Researcher: How does a binder cover exposed aromatic rings when arginines surround them? That is the problem posed by this site on a molybdenum-binding transcriptional regulator from Rhodospirillales. Our starting point is an 84-residue minibinder.

Target sequence: MHADLRVRFLHPSGAIGPGKIALLEAIDRTGSISAAARSLDMTFRRAWFLVETMNTAFREPVIRTSVGGREGGGAGLTALGQEVVARYRRTEEEARKVAEPHLRWLEETLKEQEADAPAGDDTAATEPPAG

Starting binder: MTLKEKQKYEKRMFKKAFKEHKQYWLEAKEELKRVKKEMEENDTEELREDYKSVKKQVKNKKKFYEEFEASWKANSDEDYQEID

Modelled complex:
């Protein structure tokens, strides 16, 4: 089925969607920003910037790194970061259960898209400028 | 913010971080020189452990800095990825 649901938390301080959550989860899994980026086919520069953006958006950091200390290297989620991922994934799971019959209805009623047609464009919520 | 303005801002912040992480690595290398000298002058188990710790720290900071360097050298101003 091609019809799908994309969940985003929206707030003036920033939006949290599946891309940012996937990055947090990859950092939790791999212990490294660079390894997380590779697992998502994302450049290191982009992943690092997203980490910085998220860490400045919340009242406390969601990602910790030890690069500035004697331990050196590595990255992981703070308790807040783990909570953000958990709450997002729970919301997404429940939302998908509710949406399922309606997505099936959309799949049956939308015309099948031909290979050379323009890809659909999402209107993303405007994020606040980075501070 | 336009796409081009977002790319310019991201590149500027990345350049700042690149310089910072280079400095962290260089500072760790200087610390390693000091700890190595101390260990060679007074070879104790405590100083051996400190040397091993700082050496690992230098290795990890170098690896992290090299990720910044590789990304900067591969730079494409048109490789912006919109992530939600």
């Amino acid at each position: 089925m091609h019809a799908d649901l994309r969940v985003r938390f929206l707030h003036p301080s920033g939006a949290i969607g599946p891309g940012k959550i996937a990055l947090l989860e990859a950092i939790d899994r791999t212990g490294s920003i660079s390894a997380a980026a590779r697992s998502l086919d994302m450049t290191f520069r982009r992943a690092w910037f997203l980490v910085e953006t998220m860490n400045t958006a919340f009242r406390e950091p969601v990602i910790r790194t030890s690069v500035g200390g004697r331990e050196g290297g590595g990255a992981g989620l703070t308790a807040l970061g783990q909570e953000v991922v958990a709450r997002y994934r729970r919301t997404e799971e429940e939302a998908r259960k509710v949406a399922e019959p309606h997505l099936r209805w959309l799949e049956e009623t939308l015309k099948e898209q031909e290979a050379d047609a323009p890809a659909g464009d999402d209107t993303a919520a405007t994020e606040p400028p980075a501070g | 913010m336009t796409l081009k303005e977002k790319q310019k801002y991201e590149k500027r912040m990345f350049k700042k971080a690149f310089k910072e992480h280079k400095q962290y690595w260089l500072e760790a290398k200087e610390e390693l020189k000091r700890v190595k000298k101390e260990m060679e002058e007074n070879d104790t188990e405590e100083l051996r452990e400190d040397y091993k710790s700082v050496k690992k720290q230098v290795k990890n900071k170098k690896k992290f800095y090299e990720e910044f360097e590789a990304s900067w050298k591969a730079n494409s101003d048109e490789d912006y990825q919109e992530i939600d």

Modeller: Two binder helices meet the target's Phe44, Trp48 and Phe49, while a tail loop runs past target Arg45 and Arg46. All structures and binding effects here are computed, and none has been tested experimentally. Each step makes replacements in the template, meaning the best design so far.

Researcher: What does p.Glu67Trp do in the second helix?

Modeller: It is predicted to weaken binding greatly. The glutamate lies against target Ser34 and Phe44 and forms a salt bridge with target Arg38. With tryptophan, no reliable complex emerges, perhaps because the ring is too bulky here.

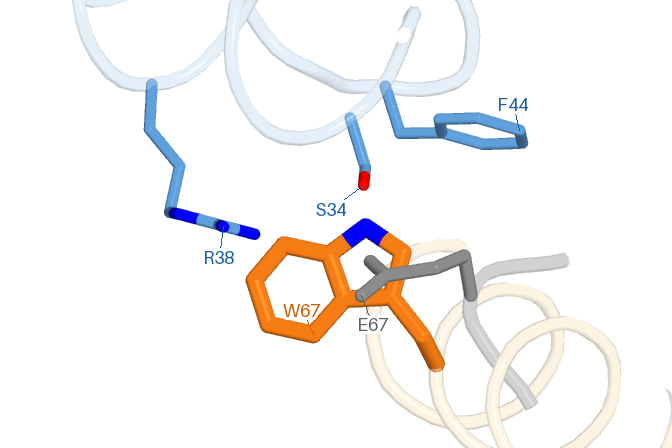
Replacement p.Glu67Trp is overlaid on the template's pose, with the old side chain gray, the new one orange, and target Ser34, Arg38 and Phe44 blue. Dashes in these pictures mark polar contacts in a single prediction; only those that persist from model to model count as bonds in the text.

Researcher: And p.Phe68Asp, next door?

Modeller: Predicted binding weakens sharply. Phenylalanine rests on target Phe44 and Trp48, whereas the aspartate variant cannot be placed with confidence. A charged group is probably a poor cover for these rings.

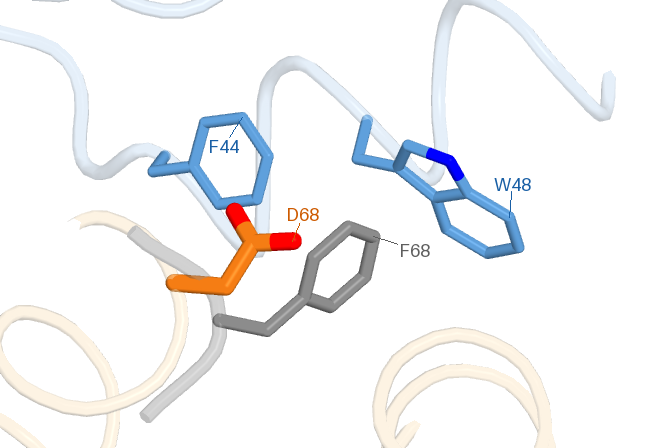
Replacement p.Phe68Asp is overlaid on the template's pose beside target Phe44 and Trp48.

Researcher: What about p.Ser71Asp, a turn further along?

Modeller: This is predicted to strengthen binding, and it enters the template. Serine touches only target Phe44. Aspartate keeps that contact and also engages target Arg45, with a salt bridge to its side chain and a hydrogen bond to its backbone. A short carboxylate seems well placed to do both.

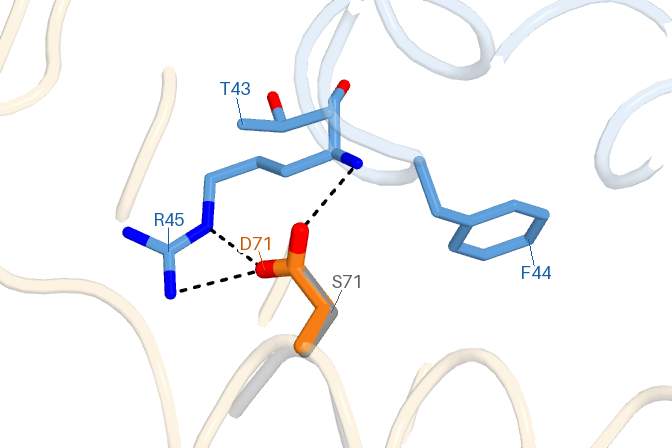
Replacement p.Ser71Asp appears with target Thr43, Phe44 and Arg45.

Researcher: How does p.Ile83Val fare in the tail?

Modeller: It strengthens predicted binding and is kept. Valine retains isoleucine's contacts with target Gly19 and Leu50 but gives up target Met42, while binder Glu10 gains contact with target Arg45. The smaller branch may fit more easily, though the contacts offer no clear reason.

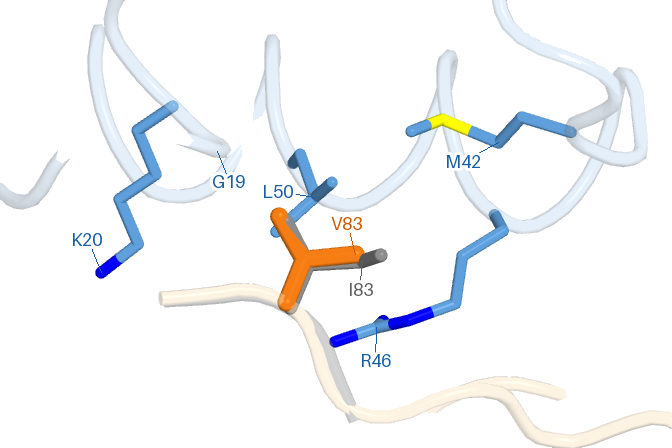
Replacement p.Ile83Val is shown among target Gly19, Met42 and Leu50.

Researcher: Suppose p.Met13Val in the first helix, p.Asn60Gly and p.Glu67Asp in the second, and p.Ser76Pro in the tail come together?

Modeller: The set is predicted to strengthen binding, so all four carry forward. Valine covers target Trp48 and Phe49 as methionine does, and glycine loses asparagine's hydrogen bond to the target Gly72 backbone. Aspartate keeps the hydrogen bond to target Ser34 but drops the bridge to target Arg38. Neither serine nor proline makes a lasting contact. Elsewhere, binder Phe64 reaches target Ile33, and binder Asn75 and Glu78 gain hydrogen bonds to target Arg45 and Thr43, respectively. No single replacement can take the credit.

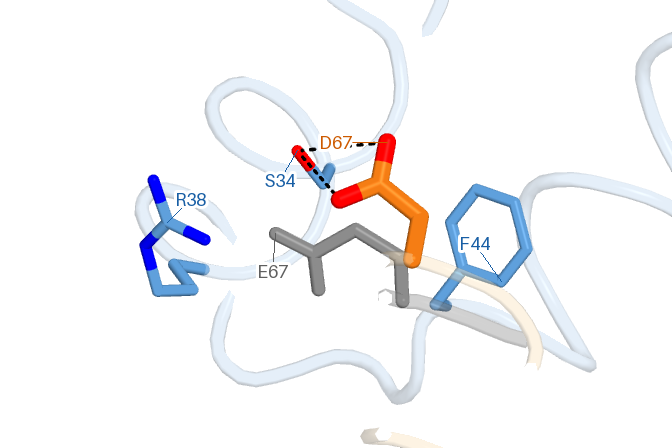
Replacement p.Glu67Asp appears beside target Ser34, Arg38 and Phe44.

Researcher: What of p.Val13Ala, p.Phe14Ala and p.Phe68Tyr in the helices, with p.Glu78Leu in the tail?

Modeller: Together they are predicted to weaken binding severely. The three original helix residues cover the target's aromatic patch, and the glutamate hydrogen-bonds to target Thr43. The variant has no dependable pose. The alanines remove much nonpolar surface, a plausible cause that cannot be separated from the other changes.

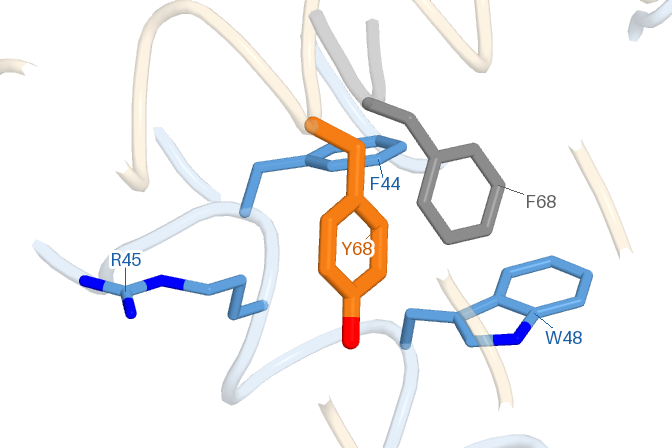
Replacement p.Phe68Tyr is shown with target Phe44, Arg45 and Trp48.

Researcher: And p.Asp79Pro in the tail?

Modeller: Binding is predicted to strengthen, and the proline joins the template. Aspartate has no stable partner, and proline only grazes target Arg46. However, binder Pro76 gains a backbone hydrogen bond to target Arg45 and binder Gln57 meets target Gly72, although binder Trp72 leaves target Arg45. Proline restricts the backbone, so it may favor a useful loop shape.

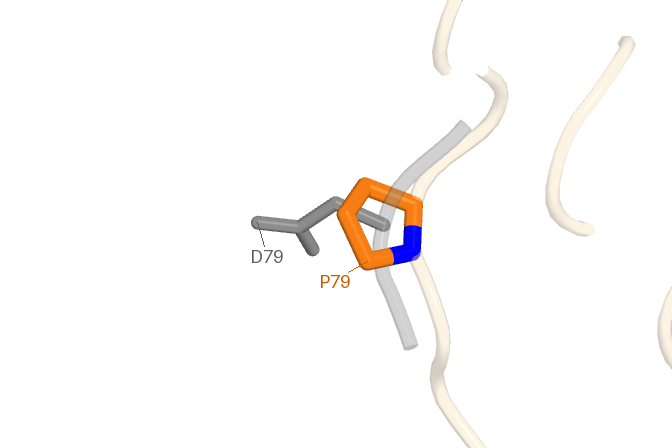
Replacement p.Asp79Pro is shown with no target residue near enough to draw.

Researcher: What happens with p.Asp71Pro in the second helix?

Modeller: It is predicted to weaken binding, so aspartate stays. Proline still touches target Phe44 but loses both the salt bridge and the hydrogen bond to target Arg45, and binder Asn75 loses its own bond to that arginine. Those losses probably matter, and proline may also strain the helix.

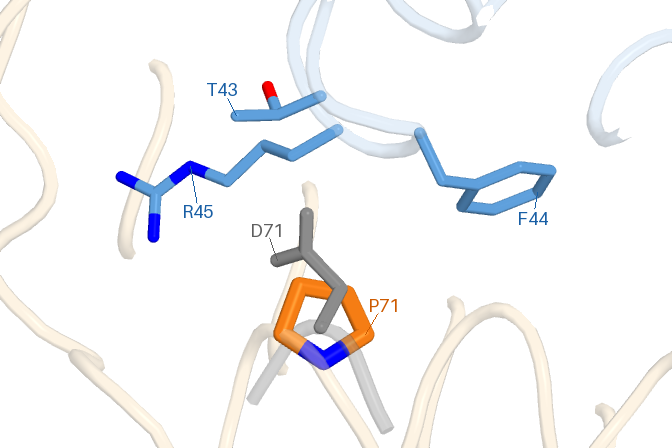
Replacement p.Asp71Pro appears beside target Thr43, Phe44 and Arg45.

Researcher: How about p.Lys61Ile in the same helix?

Modeller: Predicted binding is essentially unchanged, and the template keeps lysine. Either side chain lies against target Val67 and Gly68, suggesting that this contact needs no charge. Binder Tyr24 and Gln57 gain contacts with target Gly68, while contacts with target Gly72 and Ile33 are lost.

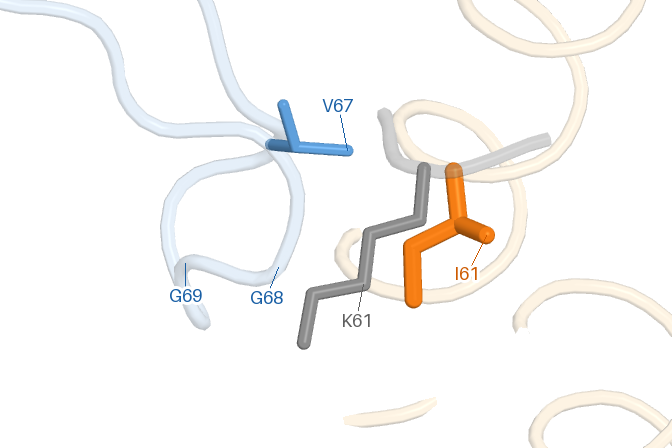
Replacement p.Lys61Ile is shown with target Val67, Gly68 and Gly69.

Researcher: What does p.Ala17Met do in the first helix?

Modeller: A large weakening of binding is predicted. Alanine sits against target Trp48, and the methionine variant finds no convincing placement. There may be room for little more than a methyl group.

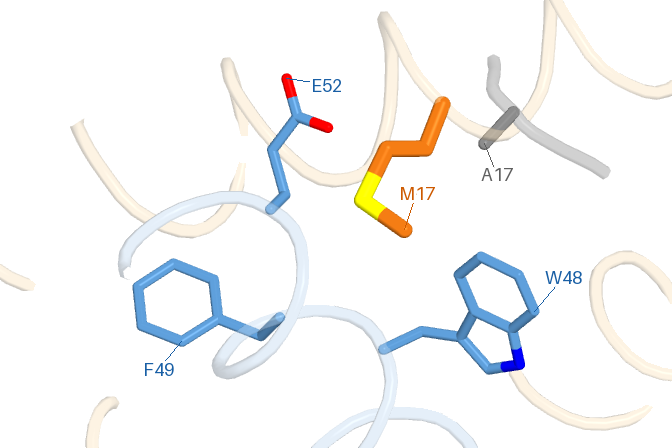
Replacement p.Ala17Met appears near target Trp48, Phe49 and Glu52.

Researcher: And p.Asp71Met, back in the second helix?

Modeller: That is predicted to weaken binding greatly. Methionine can reproduce neither of aspartate's polar links to target Arg45, and its pose is uncertain. Since proline loses those links at less cost, methionine's length may add a penalty.

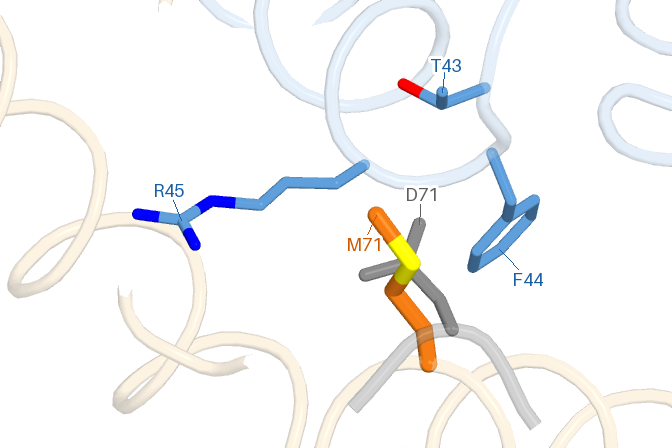
Replacement p.Asp71Met is shown beside target Thr43, Phe44 and Arg45.

Researcher: What follows from p.Asp50Glu, p.Lys61Glu and p.Phe68Ser in that helix, plus p.Val83Leu in the tail?

Modeller: Modelled binding weakens sharply. Binder Glu50 lacks aspartate's salt bridge to target Arg70, and binder Ser68 leaves target Trp48 and scarcely reaches target Phe44. Binder Glu61 gains a hydrogen bond to the target Gly68 backbone but loses target Val67, while leucine trades target Arg46 for Lys20 and Met42. Lost aromatic packing would agree with p.Phe68Asp, but this step does not isolate it.

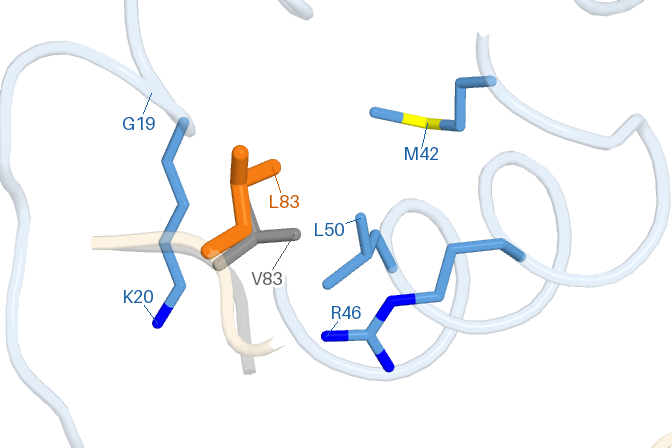
Replacement p.Val83Leu appears among target Gly19, Lys20, Met42, Arg46 and Leu50.

Researcher: What about p.Ser53Gln in the second helix?

Modeller: It leaves predicted binding about level and is not adopted. Serine hydrogen-bonds to the backbone of target Arg70, a residue that glutamine merely brushes. That bond appears dispensable.

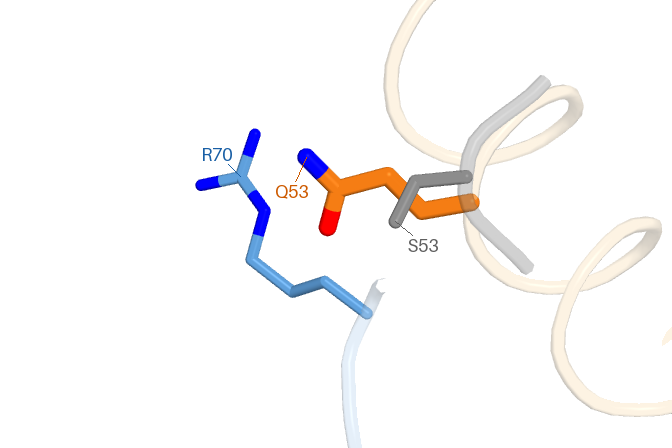
Replacement p.Ser53Gln is shown with target Arg70.

Researcher: And p.Gln57Leu, a turn along?

Modeller: Little change in binding is predicted, so glutamine remains. Leucine still leans on target Arg70 but loses the hydrogen bond to its backbone, along with contacts to target Glu71 and Gly72. These interactions may add little because water competes for them.

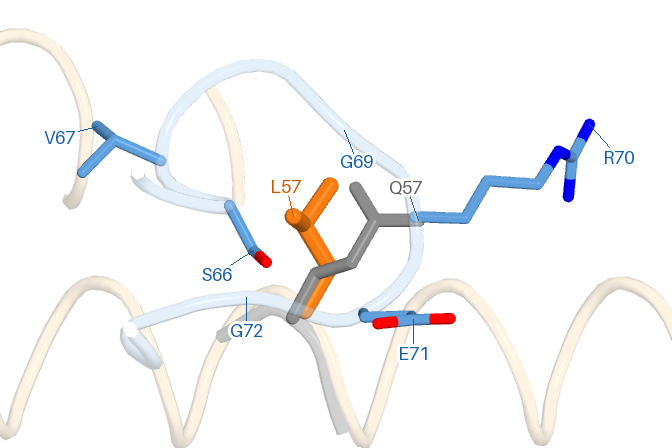
Replacement p.Gln57Leu appears near target Arg70, Glu71 and Gly72.

Researcher: How do p.Glu10Lys and p.Glu31Asp in the first helix fare with p.Lys63Leu and p.Asp71Glu in the second?

Modeller: They are predicted to weaken binding severely. In the template, binder Glu10, Glu31 and Asp71 pair with target Arg46, Arg70 and Arg45, respectively, while binder Lys63 sits near the similarly charged target Arg38. The variant yields no trustworthy complex. Reversing one charge and resizing two acids may outweigh any relief from removing the lysine, but their shares are unknown.

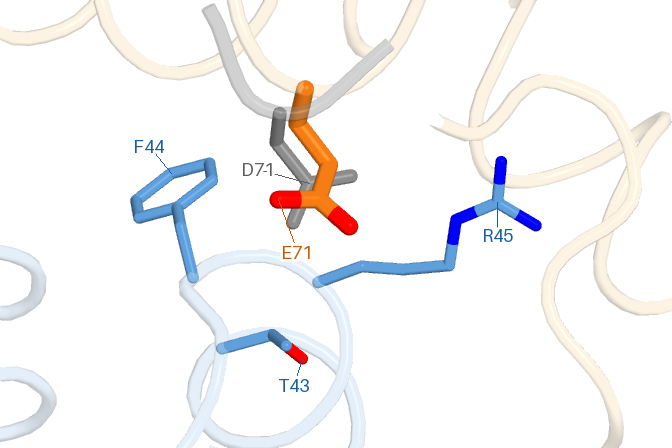
Replacement p.Asp71Glu is shown with target Thr43, Phe44 and Arg45.

Researcher: What of p.Glu10Asp and p.Phe64Glu in the helices, with p.Pro79Gln and p.Val83Ala in the tail?

Modeller: Binding is expected to weaken greatly. The template's glutamate pairs with target Arg46, which its proline grazes. Its phenylalanine contacts target Ile33, Phe44 and Val67, and its valine target Gly19, Arg46 and Leu50. The variant's pose is unresolved, so putting a charge in phenylalanine's nonpolar surroundings is only one suspect.

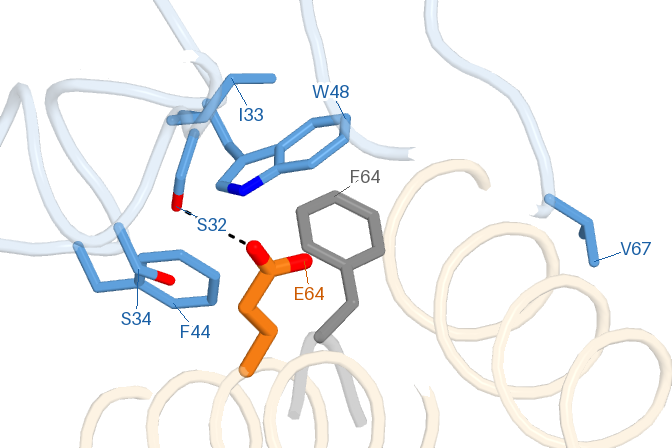
Replacement p.Phe64Glu appears among target Ile33, Phe44, Trp48 and Val67.

Researcher: And p.Val83Pro alone in the tail?

Modeller: It weakens predicted binding, and valine stays. Proline holds target Leu50 but loses target Gly19 and Arg46. Binder Tyr80 and Asp84 also lose contact with target Arg46 and Pro18, respectively, suggesting that the ring unsettles this stretch of tail.

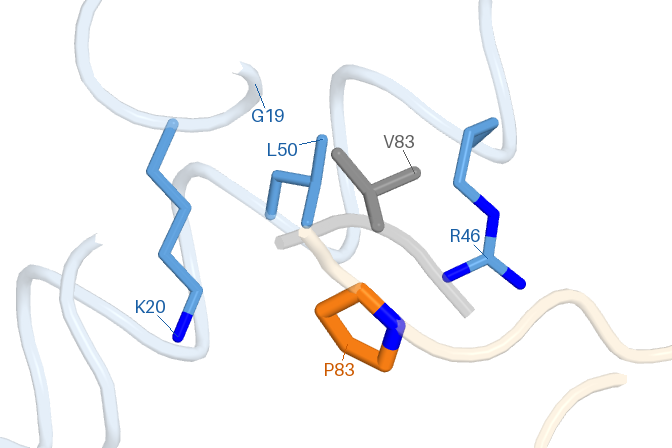
Replacement p.Val83Pro is shown beside target Gly19, Lys20, Arg46 and Leu50.

Researcher: What does p.Gly60Asn, restoring a starting residue in the second helix, do?

Modeller: Computed binding holds about steady, and the template keeps glycine. Glycine skims target Gly73, and asparagine only skims target Glu71 through Gly73, without its earlier hydrogen bond. Neither seems to contribute much.

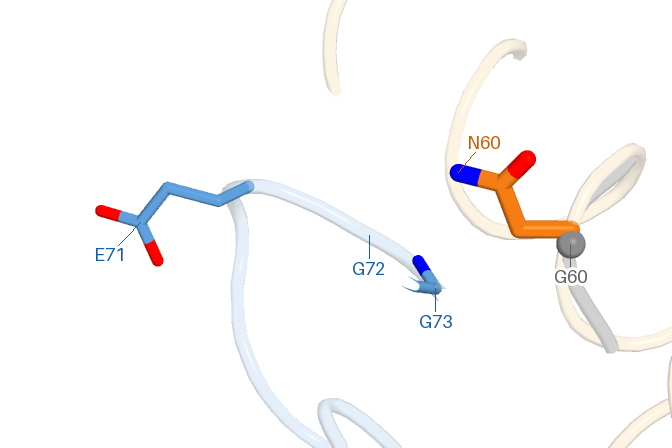
Replacement p.Gly60Asn appears with target Glu71, Gly72 and Gly73.

Researcher: How about p.Glu10Asp and p.Phe64Leu in the helices, with p.Asn75Phe and p.Glu78Trp in the tail?

Modeller: This combination is predicted to weaken binding sharply. Aspartate loses the salt bridge to target Arg46, and leucine keeps target Phe44 but misses target Ile33 and Val67. Both new tail rings touch target Arg45, yet the polar links from binder positions 75, 76 and 78 to target Arg45 and Thr43 disappear. The added bulk apparently cannot repay these combined losses.

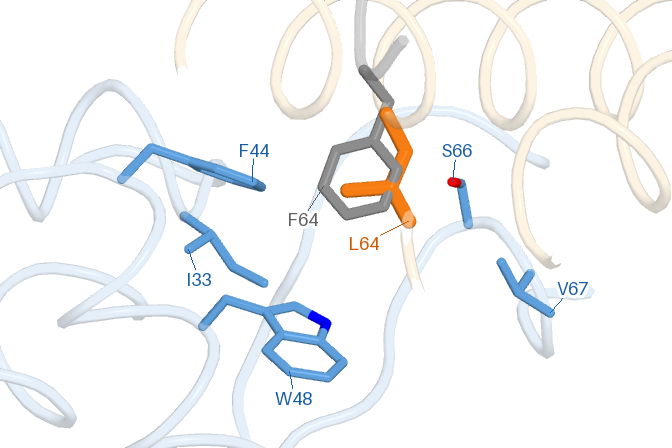
Replacement p.Phe64Leu is shown among target Ile33, Phe44, Trp48 and Val67.

Researcher: Which design comes out best overall?

Modeller: The template carrying p.Met13Val, p.Asn60Gly, p.Glu67Asp, p.Ser71Asp, p.Ser76Pro, p.Asp79Pro and p.Ile83Val. Its interface is modelled with confidence, and its predicted binding is far stronger than at the start.

Final binder: MTLKEKQKYEKRVFKKAFKEHKQYWLEAKEELKRVKKEMEENDTEELREDYKSVKKQVKGKKKFYEDFEADWKANPDEPYQEVD

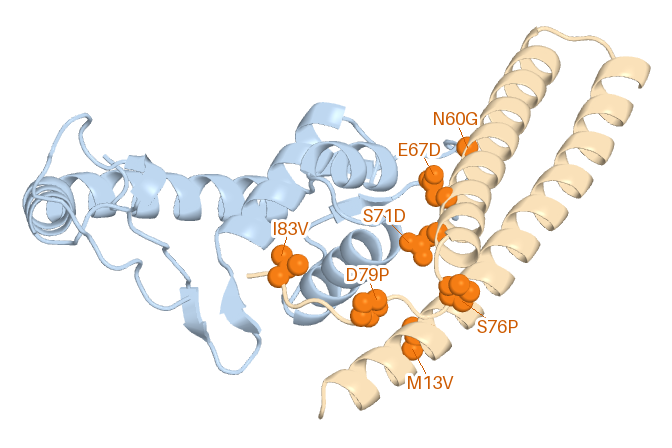
The whole final complex shows the target in pale blue and the binder in pale orange, with side chains that differ from the start as orange spheres.

Researcher: So what does this target want from a binder?

Modeller: The predictions favor a nonpolar center edged with acids. Binder Val13, Phe14, Ala17, Phe64 and Phe68 cover the target's aromatic patch, with the clearest support for a small residue at 17 and a nonpolar ring at 68. At the edge, they favor binder Asp71 against target Arg45. Binder Glu10 and Glu78 also pair with target arginines, though neither is changed alone, and a short acid suffices at binder position 67. In the tail, proline is favored at 79 and valine at 83, while second-helix positions 53, 57, 60 and 61 look tolerant.

They disfavor bulk at binder positions 17 and 67, aspartate at 68, methionine at 71, and proline at 71 or 83.